# Mutating a minibinder against a DUF3305 domain-containing protein

The target is a DUF3305 domain-containing protein from Vibrionales.

Target sequence: MTLSKTEDRWPIECLIEAKEVTSGRWSVTQWQWADVILQPSSSGKPEGDAWILALELFRDERTDYRFNLSSQQPKLFLAIEEENERLKPITLTASQSIAGNFLDGDYLVLSIDMPLAIQAWMEAYIGRHGELLEQRRKKRKGAGRSSGK

Starting minibinder, 86 residues: LERGRRRFLEFIRLLARRFGHDEDLLDRVARFVFDHFADDSFGDTFNDYDSIFRRVFVYLKFNGLPGLTRREFRDMFRFFREYFGQ

Predicted structure:
């Protein structure tokens, strides 16, 4: 995996911790997303509880990004597949719609507060691509002709 | 759009009562989500309501009601399907 950050792709390191929750005589493992490292130091495979995944931005998800950023606390979401007692993180996203699709399945979905640097980076992405999209929408609606094509 | 909004908010109030959630919280979240995602193409169809309702649930799960369980999710969606006639 390339560790360089671009305008629409940011590799980050995700630390997942097991937390033992005791209720009476029972102990249950509860997974939590403990930390995000914005400058992964290695292109290798972190061992244990850390994974490097790329946060990627797509033009068709921009409405979700605006929604996330305008919420009380912007979040990142991590979808994790449990396979034979091992965690396999598979999708890192800022889209609540994508997170919701994984919640419908047998996936573990964790969230963490979105770091301010990622918030600023996403706002820059939306500004570059949202303004162009809004211009096209205004031309279609404001030009006076409706087209069913 | 306004008809769809009114119908969705009516459903959310009934949902909050049925499952014992804070009506004011769910109303605020529902308005926030609906007004953000619904536009002139909202066709008052099951799929249109389903899309908005799923976004409300995800928002509540991570922002307003973090204790929502998979069981509650399924029960709330069963109520949704009964109300909108899947």
């Amino acid at each position: 995996m390339t560790l360089s950050k671009t305008e629409d792709r940011w590799p980050i390191e995700c630390l997942i911790e097991a937390k033992e929750v005791t209720s009476g005589r029972w102990s249950v493992t509860q997974w939590q997303w403990a930390d995000v490292i914005l400058q992964p130091s290695s292109s290798g495979k972190p061992e244990g509880d850390a994974w490097i995944l790329a946060l990627e931005l797509f033009r068709d998800e921009r409405t979700d990004y605006r929604f996330n950023l305008s919420s009380q606390q912007p979040k990142l979401f991590l979808a994790i597949e449990e396979e034979n007692e091992r965690l396999k993180p598979i999708t890192l996203t800022a889209s609540q719609s994508i997170a919701g699709n994984f919640l419908d399945g047998d996936y573990l979905v964790l969230s963490i507060d979105m770091p301010l640097a990622i918030q600023a980076w996403m706002e820059a992405y939306i500004g570059r691509h949202g303004e162009l999209l809004e211009q096209r929408r205004k031309k279609r609606k404001g030009a006076g002709r409706s087209s069913g094509k | 759009l306004e008809r769809g909004r009114r119908r969705f908010l009516e459903f959310i109030r009934l949902l909050a009562r049925r499952f014992g959630h804070d009506e004011d919280l769910l109303d605020r979240v529902a308005r926030f989500v609906f007004d953000h995602f619904a536009d002139d193409s909202f066709g008052d169809t099951f799929n249109d309501y389903d899309s908005i309702f799923r976004r409300v649930f995800v928002y509540l799960k991570f922002n307003g009601l973090p204790g929502l369980t998979r069981r509650e999710f399924r029960d709330m969606f069963r109520f949704f399907r009964e109300y909108f006639g899947q």

The site includes two helical stretches of the target, one bearing Thr63, Asp64, Arg66 and Phe67, the other running from Gln96 to Asp104. Target strands contribute Phe77, Val109 and Ser111, and a loop adds Asp106. The binder meets this surface with helices 2, 3 and 4.

All structures and effects on binding described here come from computation rather than experiment. Each candidate adds one mutation to the running best, initially the starting design.

## Candidate 1: F57M

Binder Phe57, in helix 3, only grazes target Leu103. With F57M, the modelled complex seems far more loosely bound. No reliable pose emerges, and so faint an original contact does not explain the loss.

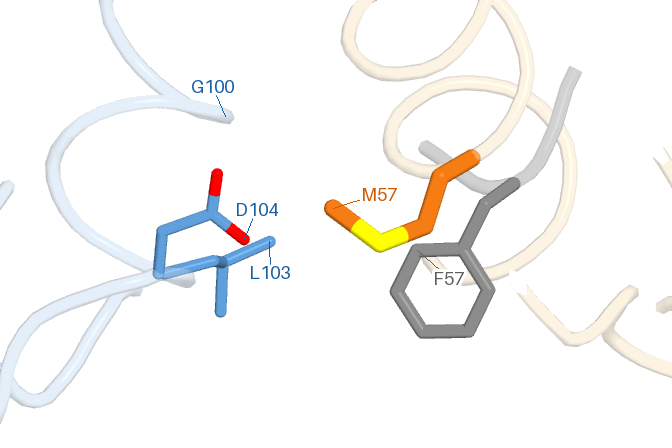
F57M is shown with the old side chain in gray, the new one in orange, and target Gly100, Leu103 and Asp104 in blue. In every panel, a dashed line is a polar contact in that particular model; the discussion ignores those that don't recur across predictions.

## Candidate 2: G4P

Binder Gly4, in helix 1, makes no lasting target contact. The G4P variant is predicted to bind about as strongly as the running best. Proline makes none either, and this usual helix breaker may be tolerated because it lies near the start of the chain.

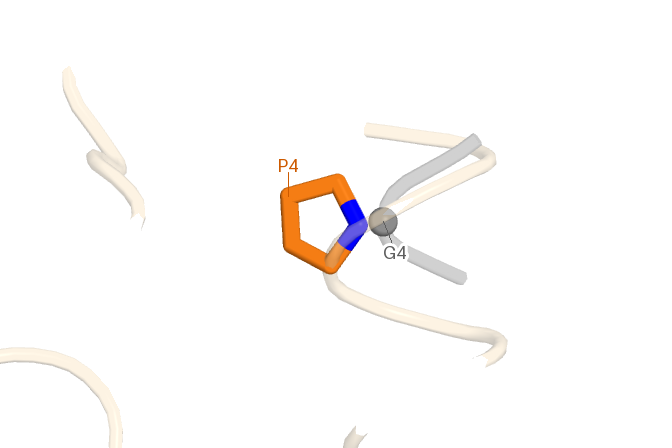
G4P is shown with no target residue close enough to draw.

## Candidate 3: V58L

Binder Val58, in helix 3, rests against target Gln96. When V58L is introduced, predicted binding is essentially unchanged. Leucine meets target Gly100 instead, the pose shifts, and binder Phe32 reaches target Ser71. The interface apparently accommodates the extra bulk without benefiting.

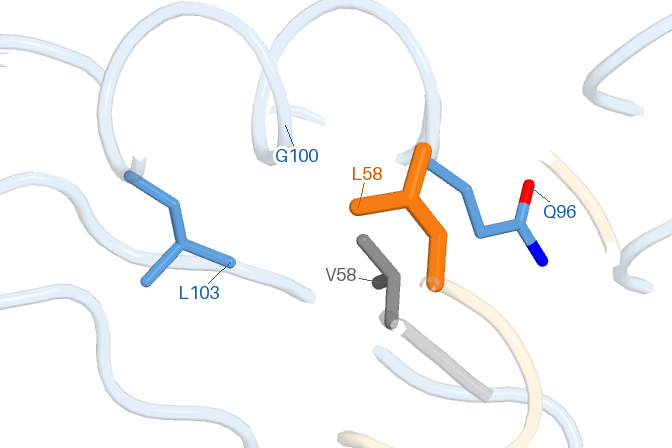
V58L is shown with target Gln96, Gly100 and Leu103.

## Candidate 4: F32L

Binder Phe32, in helix 2, lies against target Phe67. With F32L in place, predicted binding is stronger than for the running best. Leucine keeps that contact, while binder Arg55 gains packing against target Gln96 and Ser97. The smaller hydrophobic side chain may let neighboring helix 3 settle more closely. F32L is carried forward.

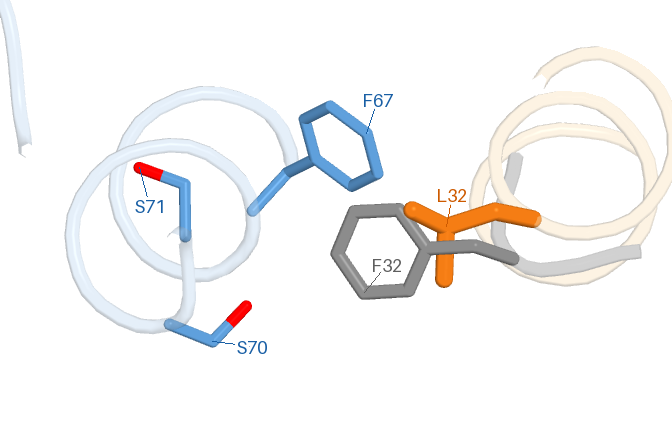
F32L is shown with target Phe67, Ser70 and Ser71.

## Candidate 5: H36Y

Binder His36, in helix 2, hydrogen-bonds to the backbone of target Thr63 and touches target Arg66 and Phe67. H36Y is predicted to be highly detrimental to binding. The variant cannot be placed reliably on the target. Tyrosine can donate a hydrogen bond, but its hydroxyl probably extends too far to replace that of histidine's ring nitrogen.

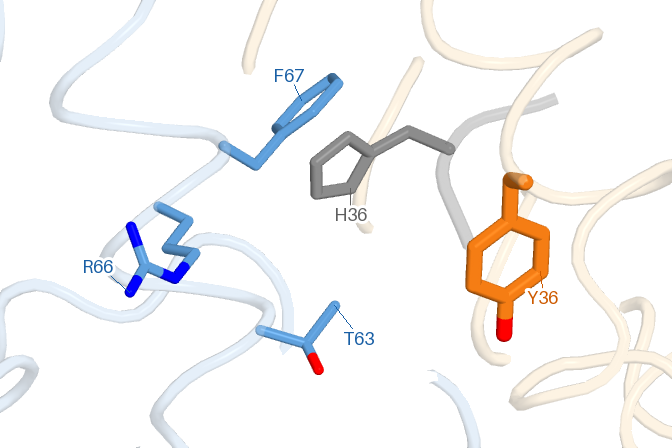
H36Y is shown with target Thr63, Arg66 and Phe67.

## Candidate 6: H36L

H36L puts an aliphatic side chain where binder His36 meets target Thr63, Arg66 and Phe67. Against the running best, the computed result is far worse. Again no dependable pose emerges. Leucine's side chain cannot hydrogen-bond, and the two replacements together suggest that this position needs a compact ring with a well-placed polar atom.

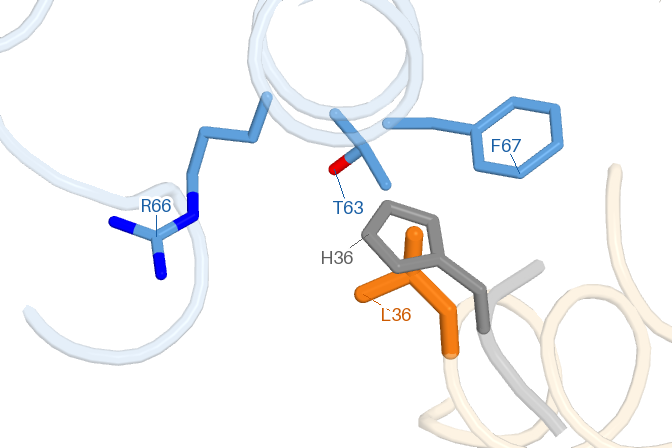
H36L is shown with target Thr63, Arg66 and Phe67.

## Candidate 7: R54N

Binder Arg54, in helix 3, lies against target Gly100, hydrogen-bonds to its backbone and forms a salt bridge with target Asp104. With R54N, the modelled complex seems much more loosely bound. Its arrangement is uncertain, plausibly because asparagine has neither the reach nor the positive charge of arginine.

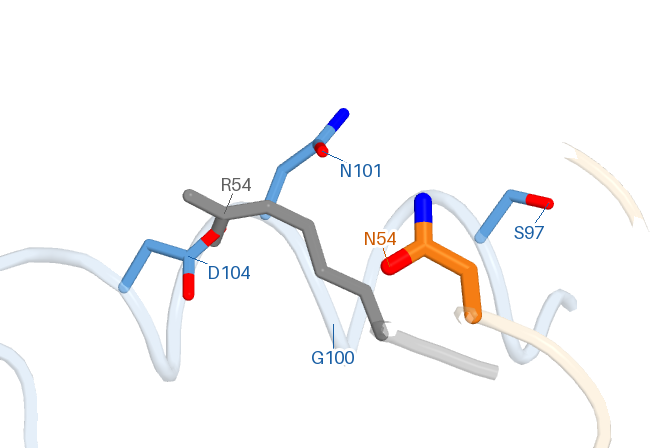
R54N is shown with target Ser97, Gly100, Asn101 and Asp104.

## Candidate 8: F57M alongside Leu32

In the running best, which carries F32L, binder Phe57 still only brushes target Leu103. This F57M variant is predicted to bind more strongly than the running best.

Methionine touches target Leu103 just as lightly. Elsewhere, binder Phe62 gains contact with target Lys75 and binder Arg81 forms a salt bridge with target Asp104, while binder Arg70 loses a hydrogen bond to the backbone of target Tyr107. Flexible methionine may help indirectly by letting the helices adjust. The contrast with candidate 1 suggests that its effect depends on binder position 32. F57M is carried forward.

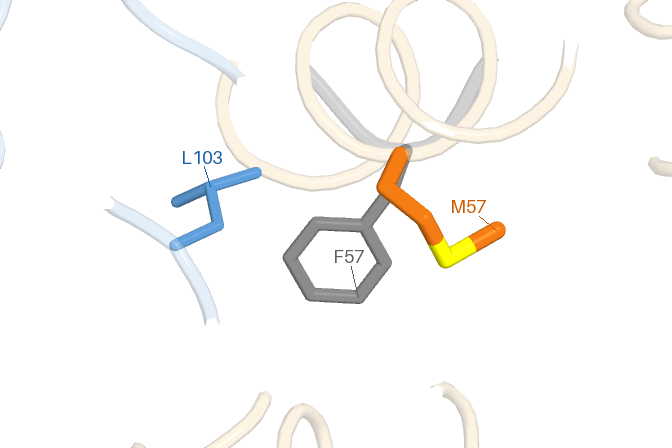
F57M is shown with target Leu103.

## Candidate 9: F73I

Binder Phe73, in helix 4, makes only glancing contact with target Leu103. When F73I is introduced, predicted binding improves. Isoleucine packs against that leucine, suggesting that a branched aliphatic shape fits better than a flat ring. The gain comes although binder Val58, Lys61 and Phe62 lose contact with target Leu103, Val109 and Lys75, respectively. F73I is carried forward.

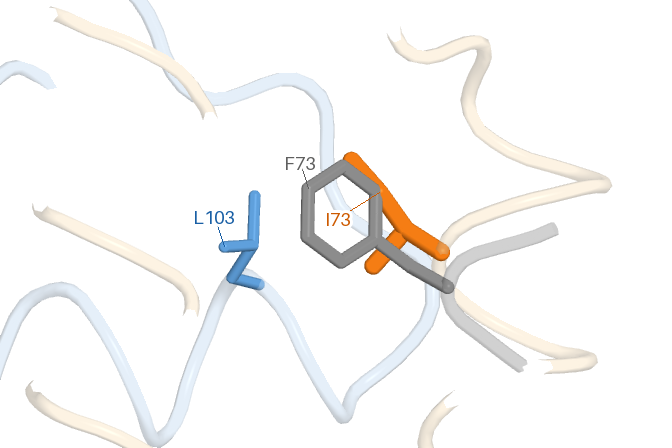
F73I is shown with target Leu103.

## Candidate 10: D50L

Binder Asp50, in helix 3, sits near another negative charge, target Asp104. With D50L in place, predicted binding is about the same as for the running best. Leucine removes the like-charge pairing but scarcely reaches the target aspartate, so any repulsion probably costs little.

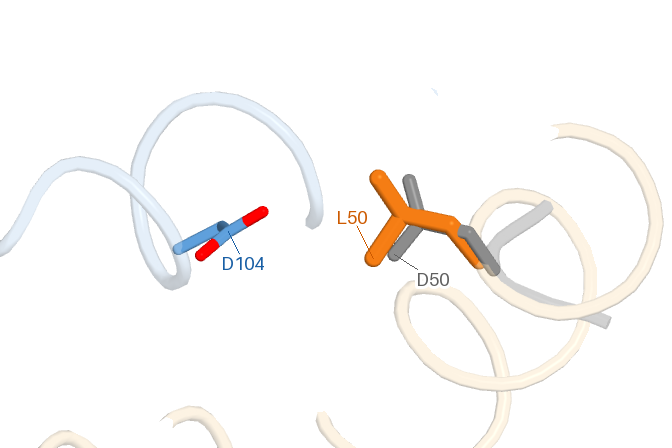
D50L is shown with target Asp104.

## Candidate 11: K61R

Binder Lys61, in helix 3, skims target Leu103. K61R is predicted to be neutral for binding. Arginine keeps the charge and lies more fully against that leucine, and binder Phe62 regains target Lys75. Added contacts do not necessarily improve a design.

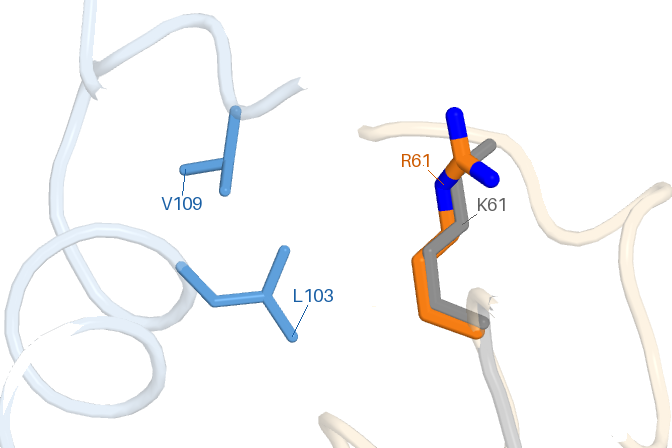
K61R is shown with target Leu103 and Val109.

## Candidate 12: R55E

Binder Arg55, in helix 3, forms a salt bridge with target Asp64 and packs against target Gln96 and Ser97. For R55E, the computed result is worse than for the running best.

Glutamate keeps the packing and hydrogen-bonds to the backbone of target Ser97. The pose shifts, and binder Phe62 and Phe77 reach target Lys75 and Leu103, respectively. Replacing the salt bridge with neighboring negative charges probably outweighs these gains.

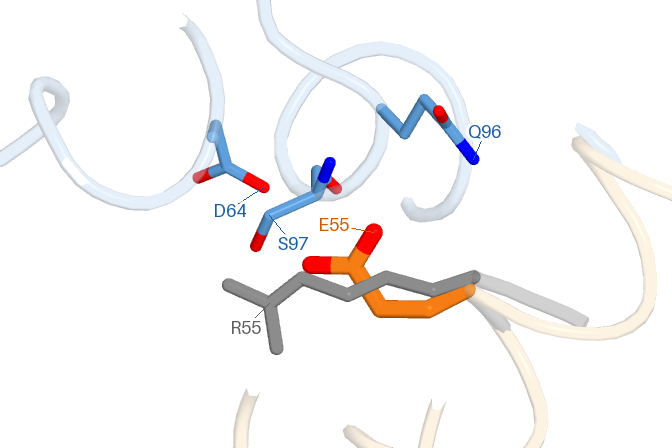
R55E is shown with target Asp64, Gln96 and Ser97.

## Candidate 13: R70M

Binder Arg70, in helix 4, forms a salt bridge with target Glu82. With R70M, the modelled complex seems just as tightly bound. Methionine instead leans on target loop residues Asp106 and Tyr107, and this packing may offset the lost charge pair.

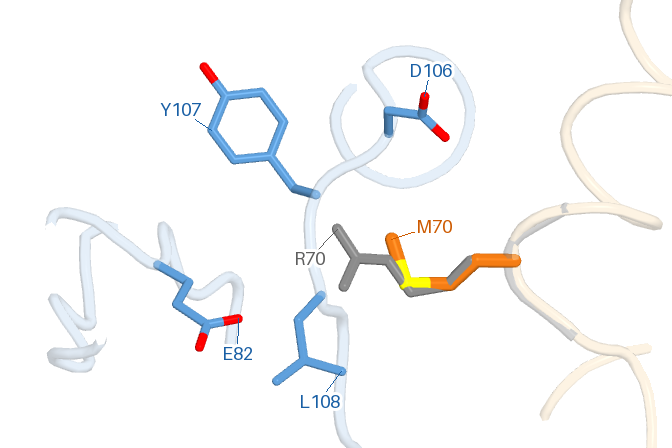
R70M is shown with target Glu82, Asp106, Tyr107 and Leu108.

## Candidate 14: E10R

Binder Glu10, in helix 1, has no persistent partner on the target. The E10R variant is expected to bind about as strongly as the running best. Arginine finds no partner either, so the charge reversal probably lies too far from the interface to matter.

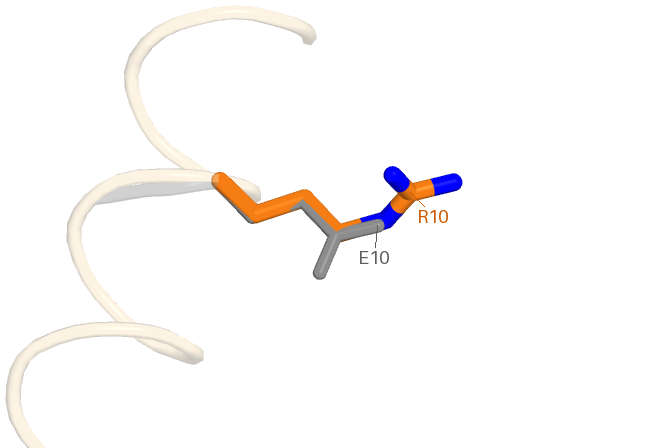
E10R is shown with the old binder laid onto the new pose and no target residue near enough to draw.

## Candidate 15: R54E

Binder Arg54 now rests on target Gly100 without its earlier hydrogen bond or salt bridge. When R54E is introduced, predicted binding is greatly weakened. No trustworthy pose results. Like asparagine, glutamate shortens the side chain and removes the positive charge, both of which may matter near target Asp104. The remaining contact alone does not explain so large a loss.

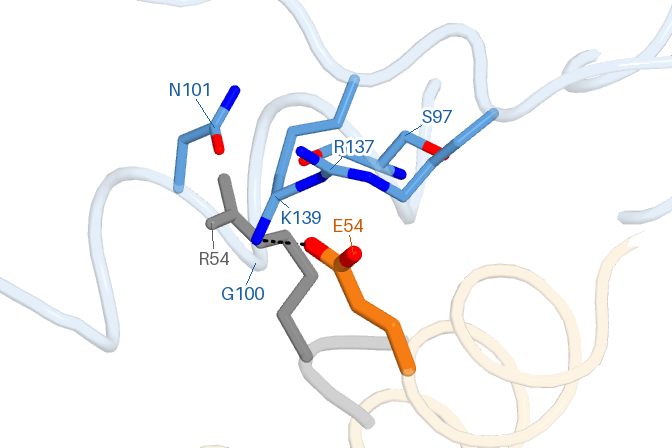
R54E is shown with target Ser97, Gly100, Asn101, Arg137 and Lys139.

## Candidate 16: F62L

Binder Phe62, in helix 3, spans target strand residues Phe77, Val109, Leu110 and Ser111. With F62L in place, predicted binding is far weaker than for the running best. Leucine retains only target Phe77 and Ser111, and binder His36 loses contact with target Arg66. The broad ring apparently covers a surface that leucine cannot.

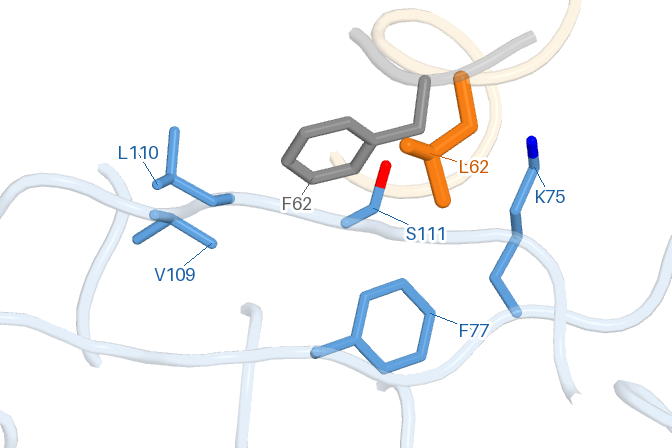
F62L is shown with target Lys75, Phe77, Val109, Leu110 and Ser111.

## Candidate 17: R55Y

Binder Arg55 still pairs with target Asp64 and touches target Gln96 and Ser97. R55Y is predicted to be detrimental to binding.

Tyrosine packs against all three and target Phe67, hydrogen-bonds to target Asp64, and makes a backbone hydrogen bond with target Gln96. Binder His36 gains packing against target Thr63, as do binder Val58 and Phe77 against target Leu103, but binder Phe37 loses target Asp64 and Phe67. As with glutamate, new contacts seem unable to replace the salt bridge.

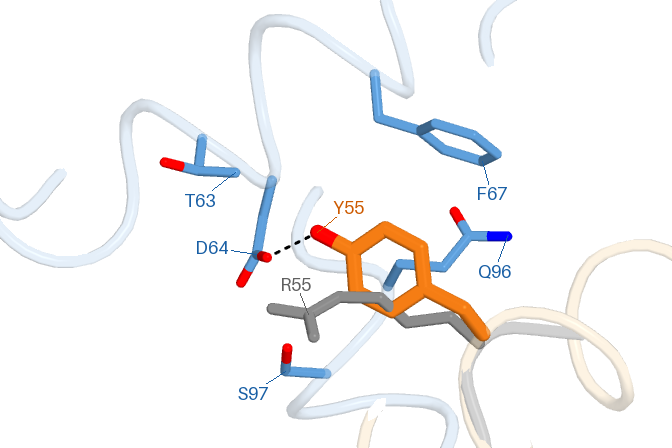
R55Y is shown with target Thr63, Asp64, Phe67, Gln96 and Ser97.

## The design with F32L, F57M and F73I

The overall best is candidate 9, which carries these three mutations and is predicted to bind far better than the starting design, with a confidently modelled interface.

Final sequence: LERGRRRFLEFIRLLARRFGHDEDLLDRVARLVFDHFADDSFGDTFNDYDSIFRRVMVYLKFNGLPGLTRREIRDMFRFFREYFGQ

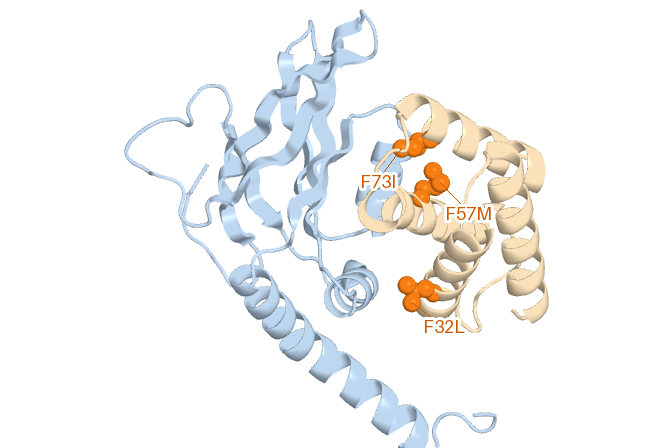
The final complex shows the target in pale blue and the binder in pale orange, with side chains that differ from the start as orange spheres.

## What this target wants from a binder

The predictions favor keeping four binder residues: His36 for its compact ring and hydrogen bond to the backbone of target Thr63, Arg54 as a long, positive side chain over target Gly100, Arg55 for its salt bridge with target Asp64, and Phe62 as a broad ring across the target strands. Binder Val33, Phe37 and Tyr59 also surround target Phe67, although their contributions are untested.

The predictions also favor smaller hydrophobic residues over phenylalanine at three binder positions: Leu32 against target Phe67, Ile73 against target Leu103, and Met57 once Leu32 is present. The mutations tried at binder positions 4, 10, 50, 58, 61 and 70 make little computed difference.

The changes to avoid in the binder, according to the predictions, are tyrosine or leucine at 36, loss of the positive charge at 54 or 55, leucine at 62, and methionine at 57 while Phe32 remains.